Researcher: The target is the quinol monooxygenase YgiN from Actinomycetes, with this sequence: MSLTVIAVFDAARGKEDALRTALEAMIEPSLEEPGCLAYQPYVDPSRPGSMVIIEEWTGRDALERHFGTPHFRHVARELETLLSRPFSLRHLTDAGTPPAGQVRALRGRGREEREENEGKARGRGRGW

The starting minibinder is: MLYRERLELSEDETLEWLRERGIDPEDAFEHYQAEYRDPEGNNMAAVLEPLDDGTVYVYIFERR

Co-folded model of the target and the binder:
């Protein structure tokens, strides 16, 4: 069974745009990781400094390997000045989780197909 | 931040783990993370992932 987590990032005051840019840079490299099944960023419109990434991994070992990648290490260094506090992780079934077994975000296409559509169309100035 | 390790604890073990490090457990579970210093004086962050069955995964990062 795959692991679905929600990562929450709260920007430090005045760092909202920089946080968004840093997190957008994570999308393509994360989707290329063998254990990454989904990696989808969202913004809470009522809390513009709060960003969420809905992530799906083949297991916790894959998530742990993600933390060790060069692209994660790079962004994690930037996050130390961009966040008001460390990021958090929520298991999808823990708080505010959609109905069981129904995570219906814009995934479900192949990794290659989704990377082409999301990385090129969404990562550059599209309403974030 | 540099990822160091993952702990797998019960809820009670997590409360004890947090208190041993001077972390208010109520605050840590409200925000699903905490900051602390290790015995060597390094700045650390713990990211908490509680599960429905009472297990808590704790991901430990070293901060600058």
């Amino acid at each position: 069974m795959s692991l679905t987590v929600i990562a929450v990032f709260d920007a430090a005051r005045g760092k909202e745009d920089a946080l968004r840019t840093a997190l957008e840079a994570m999308i393509e490299p994360s989707l290329e990781e063998p254990g990454c099944l989904a990696y989808q960023p969202y913004v809470d419109p009522s809390r513009p400094g709060s960003m969420v990434i809905i992530e799906e991994w083949t297991g916790r070992d894959a998530l742990e390997r993600h933390f060790g990648t060069p692209h994660f290490r790079h962004v994690a260094r930037e996050l130390e000045t961009l966040l008001s506090r460390p990021f958090s992780l929520r298991h999808l079934t823990d708080a505010g989780t959609p109905p069981a077994g129904q995570v219906r975000a814009l995934r479900g296409r192949g990794r290659e197909e989704r990377e082409e559509n999301e990385g090129k169309a969404r990562g550059r100035g599209r309403g974030w | 931040m540099l990822y160091r390790e993952r702990l797998e604890l019960s809820e009670d073990e997590t409360l004890e783990w947090l208190r041993e490090r001077g972390i208010d457990p109520e605050d840590a579970f409200e925000h699903y993370q905490a900051e602390y210093r290790d015995p060597e004086g390094n700045n650390m962050a713990a990211v908490l992932e509680p599960l429905d069955d009472g297990t808590v995964y704790v991901y430990i990062f070293e901060r600058r």

Modeller: All structures and binding outcomes here come from computation, not measurement.

Researcher: What does Tyr3→Arg do in the binder's first strand?

Modeller: It ranks far lower than the starting design. Tyr3 hydrogen-bonds to target Glu64 and lies against Glu64 and Phe67. The variant has no reliable pose, but I infer that a charge complementary to Glu64 cannot replace the aromatic ring.

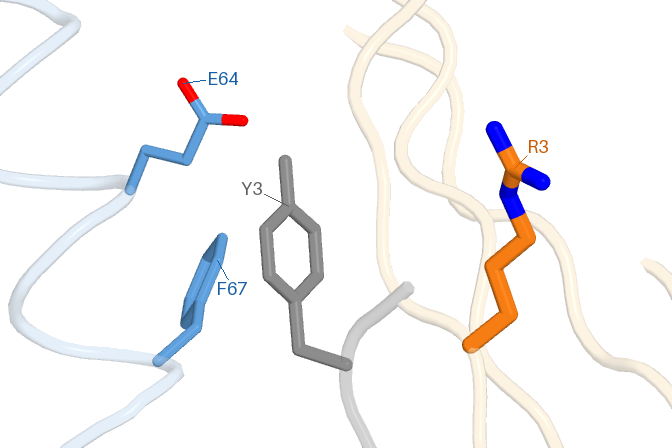
Tyr3→Arg beside target Glu64 and Phe67, with the old side chain gray, the new one orange and target residues blue. The close-ups each come from a single predicted structure, whose polar contacts are dashed; a bond that most other predictions lack is treated as absent in the text.

Researcher: What about Met1→Ile with Asp52→Gln, both in loops?

Modeller: The pair is predicted to be strongly deleterious. Met1 hydrogen-bonds through its backbone to target Ala76 and Glu80 and rests against Phe87, while binder Asp52 hydrogen-bonds to target Thr93. Without a dependable new pose, I cannot separate the effects.

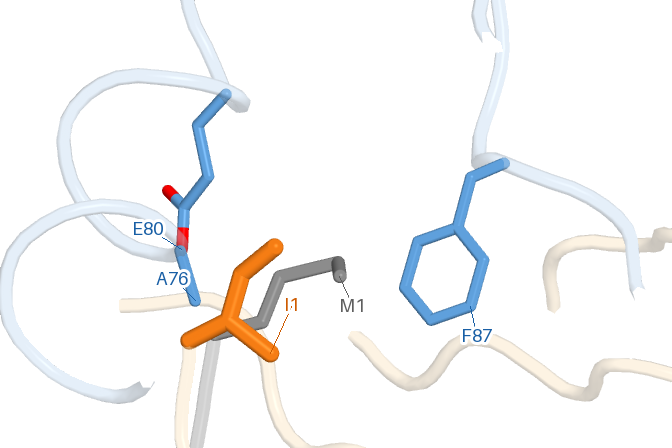
Met1→Ile with target Ala76, Glu80 and Phe87.

Researcher: And Tyr57→Lys in the fourth strand?

Modeller: That is expected to be a much weaker binder. Tyr57 lies against target Arg60. The variant's placement is uncertain, but lysine would plausibly trade a favorable ring contact for repulsion between positive charges.

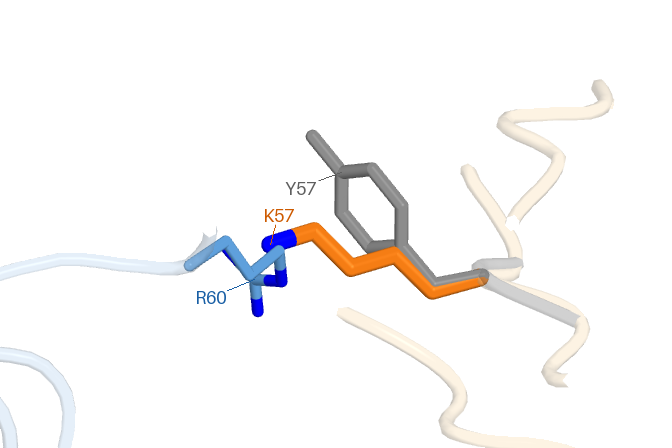
Tyr57→Lys beside target Arg60.

Researcher: How do Met1→Lys and Arg64→Asn fare at the binder's ends?

Modeller: They rank far lower. Met1 contacts target Glu80 and Phe87, and binder Arg64 forms a salt bridge with that same glutamate. Losing hydrophobic packing or the charge pair could matter, though no trustworthy pose shows which.

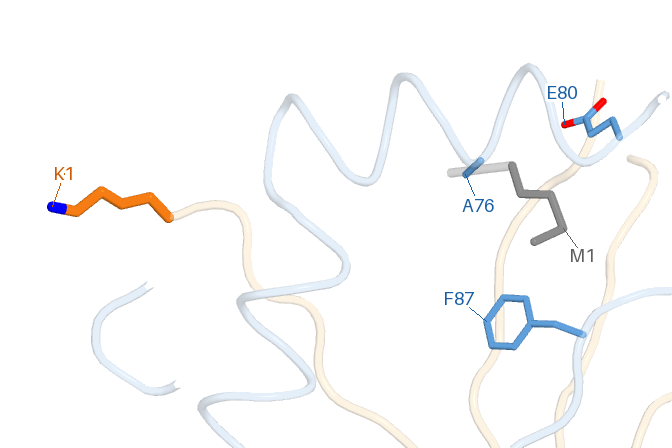
Met1→Lys near target Ala76, Glu80 and Phe87.

Researcher: What about Gln33→Phe in the second strand with Leu51→Tyr in the third?

Modeller: This variant ranks lower, and its pose shifts. Phe33 still touches target Arg85 and Pro86 but lacks glutamine's hydrogen bond to the Pro86 backbone. Tyr51 keeps leucine's contact with target His91 and adds hydrogen bonds to it and Arg60. Those gains apparently do not offset the lost bond or the shift.

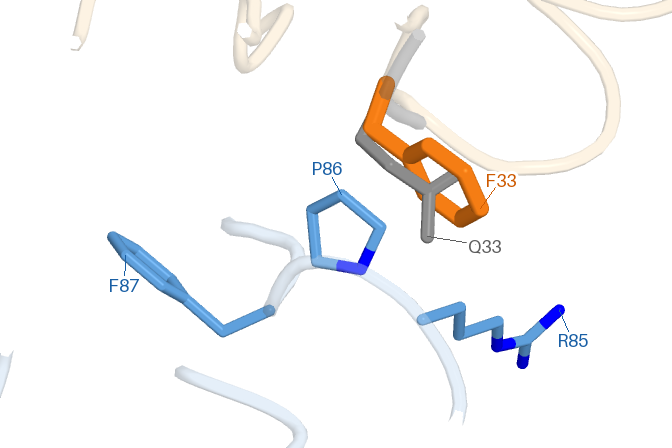
Gln33→Phe with target Arg85, Pro86 and Phe87.

Researcher: And Pro50→Arg with Leu51→Arg, neighbors in the third strand?

Modeller: A much weaker binder is expected. Pro50 only grazes target His91, whereas Leu51 sits against it. The new contacts are unresolved, but added positive charge may be unwelcome near target Arg60.

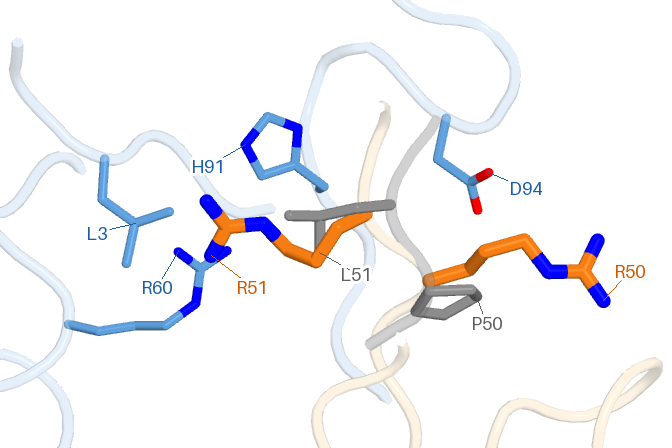
Pro50→Arg and Leu51→Arg near target Arg60 and His91.

Researcher: What happens with Glu49→Ala and Tyr57→Phe, on the third and fourth strands?

Modeller: Together they are predicted to be highly deleterious, leaving no credible pose. Glu49 forms a salt bridge with target Arg60, which binder Tyr57 also touches. Alanine removes the charge while phenylalanine keeps the ring, so I suspect position 49, although this pair cannot establish that.

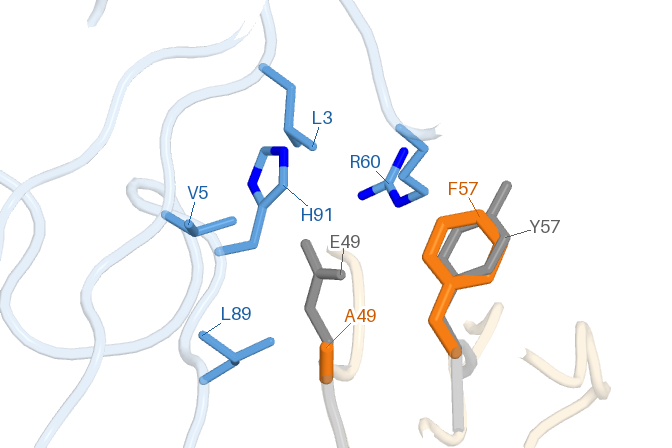
Glu49→Ala and Tyr57→Phe with target Arg60, Leu89 and His91.

Researcher: What of Phe61→Tyr with Glu62→Arg in the fourth strand?

Modeller: That variant is expected to bind much more weakly. Phe61 nestles against target Phe67, Phe72 and Phe87, while Glu62 just brushes target Glu80. A hydroxyl may suit that nonpolar cluster poorly, but the pose is uncertain and the charge reversal could also contribute.

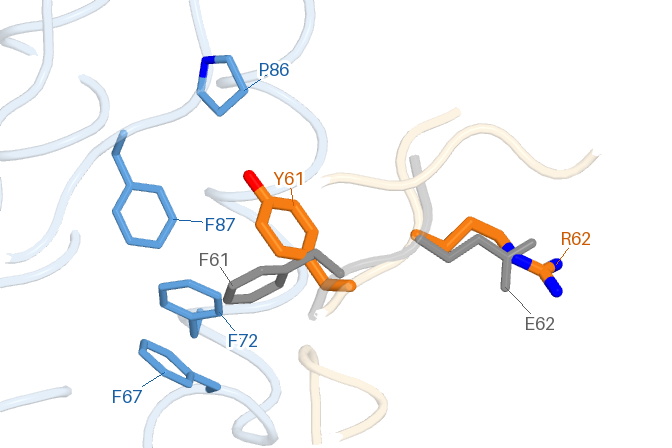
Phe61→Tyr and Glu62→Arg with target Phe67, Phe72 and Phe87.

Researcher: How about Tyr3→Lys with Gln33→Tyr?

Modeller: It ranks far lower and cannot be placed reliably. The binder gives up both the ring against target Phe67 and the amide that bonds to the target's Pro86 backbone. Either loss could contribute.

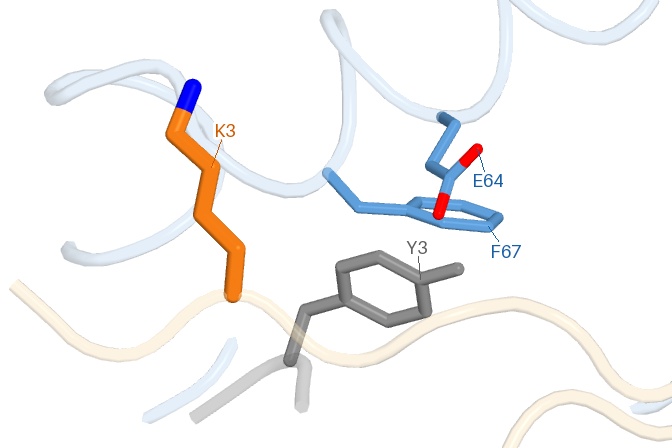
Tyr3→Lys beside target Glu64 and Phe67.

Researcher: And Tyr32→Gly, in the loop before the second strand?

Modeller: It ranks far higher and replaces the starting design as the incumbent. Tyr32 leans on target Arg90, whereas glycine merely skims target Ser88, so the contacts do not explain the gain. Removing the ring might relieve crowding or let the loop bend more comfortably.

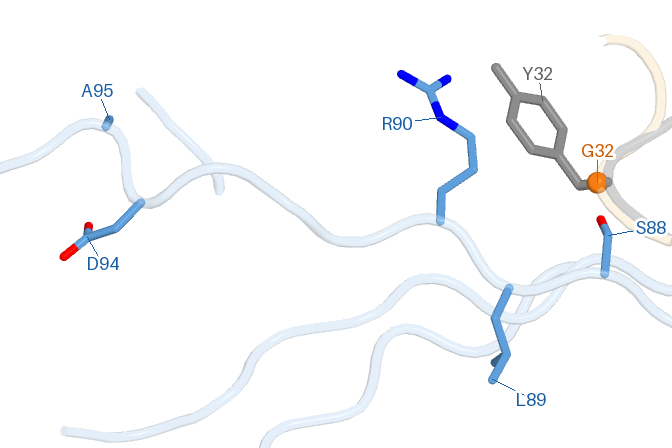
Tyr32→Gly near target Ser88, Leu89 and Arg90.

Researcher: With Gly32 in place, what do Gln33→Trp and Glu49→Trp do?

Modeller: They are predicted to be severely deleterious. In the incumbent, Gln33 touches target Arg85, Pro86 and Ser88, while Glu49 pairs with target Arg60 and hydrogen-bonds to His91. No convincing pose emerges, perhaps because the charge pair is gone or the large rings do not fit.

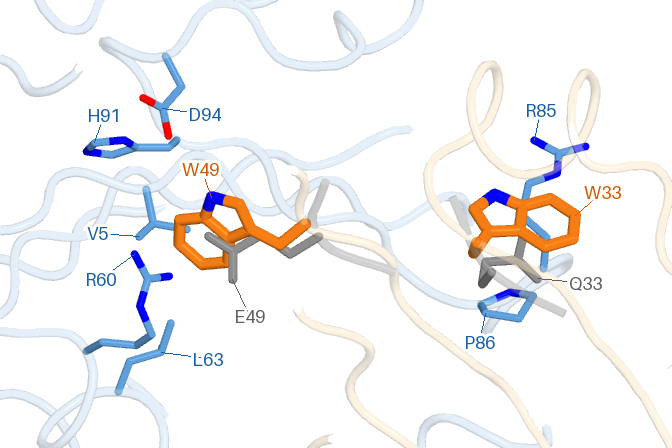
Glu49→Trp and Gln33→Trp with target Arg60, Arg85, Pro86 and His91.

Researcher: What about Gln33→Asn with Asp52→Pro?

Modeller: This is expected to be a stronger binder, and both substitutions carry forward. Asn33 hydrogen-bonds to target Arg85 and the Pro86 backbone, where the incumbent's glutamine only packs. Pro52 gives up the hydrogen bond to target Thr93. Elsewhere, binder Asp27 gains a salt bridge with target Arg85 and binder Tyr59 meets target Leu63, though binder Arg6 now sits near the like-charged target Arg60. The shorter amide plausibly fits better, but neither substitution can take the credit alone.

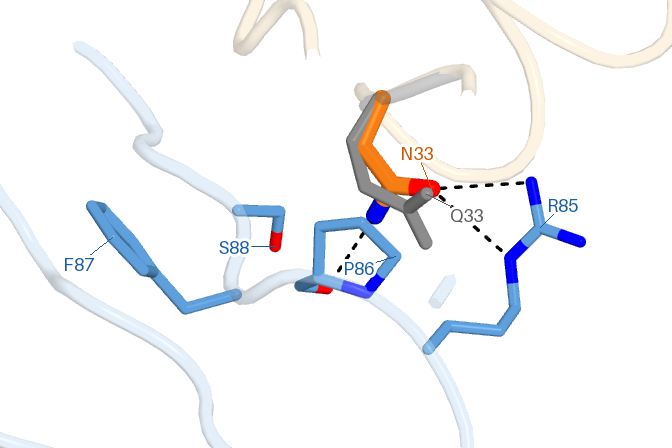
Gln33→Asn with target Arg85, Pro86 and Ser88.

Researcher: And Glu49→Gln with Pro52→Thr?

Modeller: The variant ranks lower than the incumbent. Gln49 replaces the salt bridge to target Arg60 with a hydrogen bond and loses the bond to His91. Binder Tyr59 also leaves target Leu63. Position 52 hardly reaches the target either way, so I suspect the lost charge, though a more flexible loop could matter too.

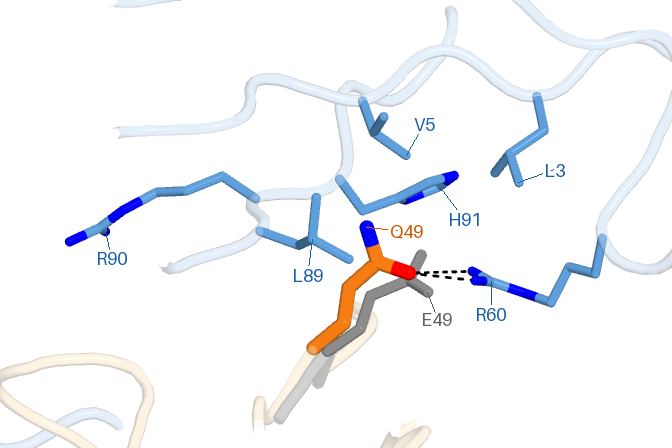
Glu49→Gln with target Arg60, Leu89, Arg90 and His91.

Researcher: How do Leu2→Glu and Arg6→Leu fare in the first strand?

Modeller: They are predicted to be beneficial, making this the new incumbent. Glu2 turns a packing contact with target Arg73 into a salt bridge. Leu6 rests against target Arg60 and Glu64, surrendering salt bridges to target Asp61 and Glu64 but removing the positive charge beside Arg60. The new charge pair, the relief of repulsion or both may be responsible.

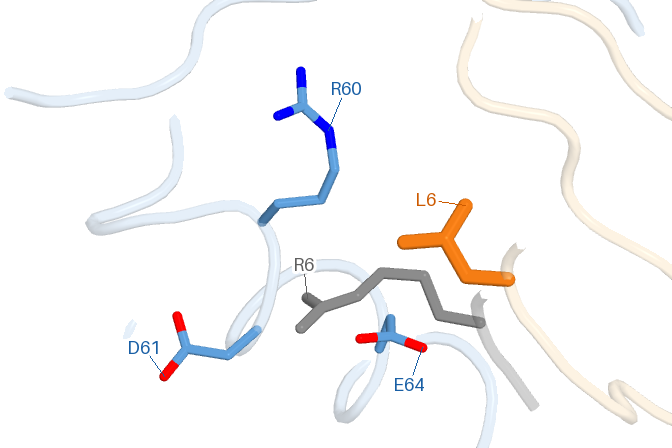
Arg6→Leu beside target Arg60, Asp61 and Glu64.

Researcher: What does Tyr57→Phe do on its own?

Modeller: It is predicted to be roughly neutral, so the incumbent keeps tyrosine. Both rings lie against target Arg60, suggesting that the hydroxyl is dispensable. That also points toward Glu49→Ala as the problem in the earlier pair, although the surrounding sequence differs.

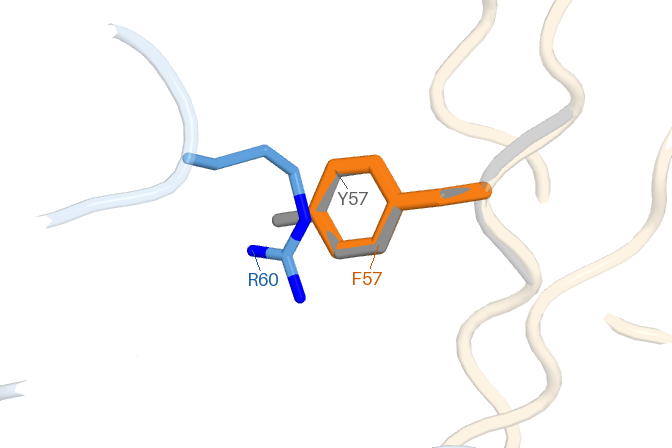
Tyr57→Phe beside target Arg60.

Researcher: What about Asn33→Phe with Arg64→His?

Modeller: A weaker binder is expected. Phe33 touches target Arg85 and Pro86 without asparagine's hydrogen bonds, and binder Asp27 and His31 both lose contact with Arg85. His64 retains the backbone hydrogen bond to target Glu80, so position 33 seems the likelier cause.

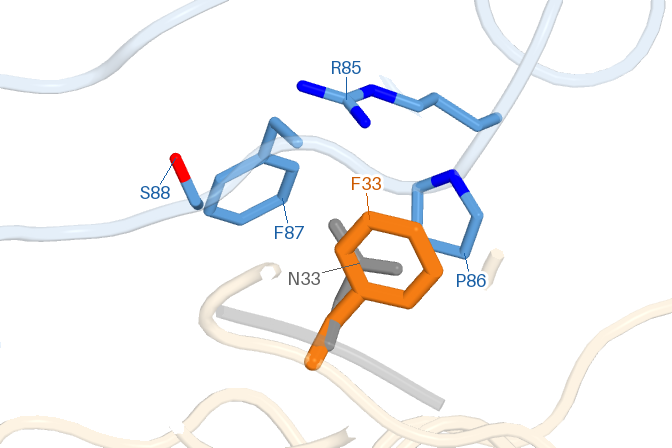
Asn33→Phe with target Arg85, Pro86 and Ser88.

Researcher: And Met1→Leu with Asn33→Asp?

Modeller: That ranks far lower. Leu1 preserves methionine's contacts with target Ala76, Glu80 and Phe87. Asp33 forms a salt bridge with target Arg85, but its hydrogen bond to the Pro86 backbone disappears, as does binder Asp27's bridge to Arg85. Aspartate lacks the amide's hydrogen-bond donor and may compete with Asp27, though leucine could share the blame.

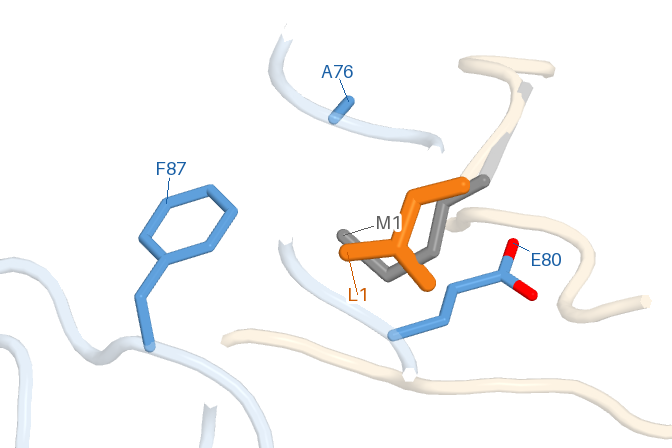
Met1→Leu with target Ala76, Glu80 and Phe87.

Researcher: Which design ranks highest overall?

Modeller: The one carrying Leu2→Glu, Arg6→Leu, Tyr32→Gly, Gln33→Asn and Asp52→Pro. It ranks far above the start, with a confidently predicted interface. Its sequence is: MEYRELLELSEDETLEWLRERGIDPEDAFEHGNAEYRDPEGNNMAAVLEPLPDGTVYVYIFERR

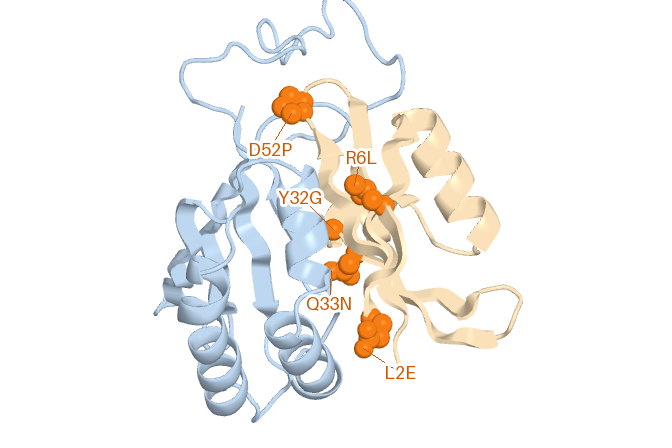
The final complex, with the target pale blue, the binder pale orange and side chains that differ from the start as orange spheres.

Researcher: What does this target want from a binder?

Modeller: The predictions favor aromatic residues at binder positions 3, 59 and 61 around target Phe67, with binder Met1 and Val47 against target Phe87. Near target Arg60, they favor glutamate at binder position 49 and tyrosine or phenylalanine at 57. Leucine at 6 is favored jointly with glutamate at 2, which pairs with target Arg73. Glycine is preferred over tyrosine at 32, and a small amide at 33, accompanied by proline at 52, appears to suit target Arg85 and Pro86.

They disfavor positive side chains at binder positions 3 and 57. With less certainty, because the substitutions come in pairs, they also discourage arginines at 50 and 51, losing the charge at 49, aromatics or aspartate at 33, and replacing Met1 or Phe61.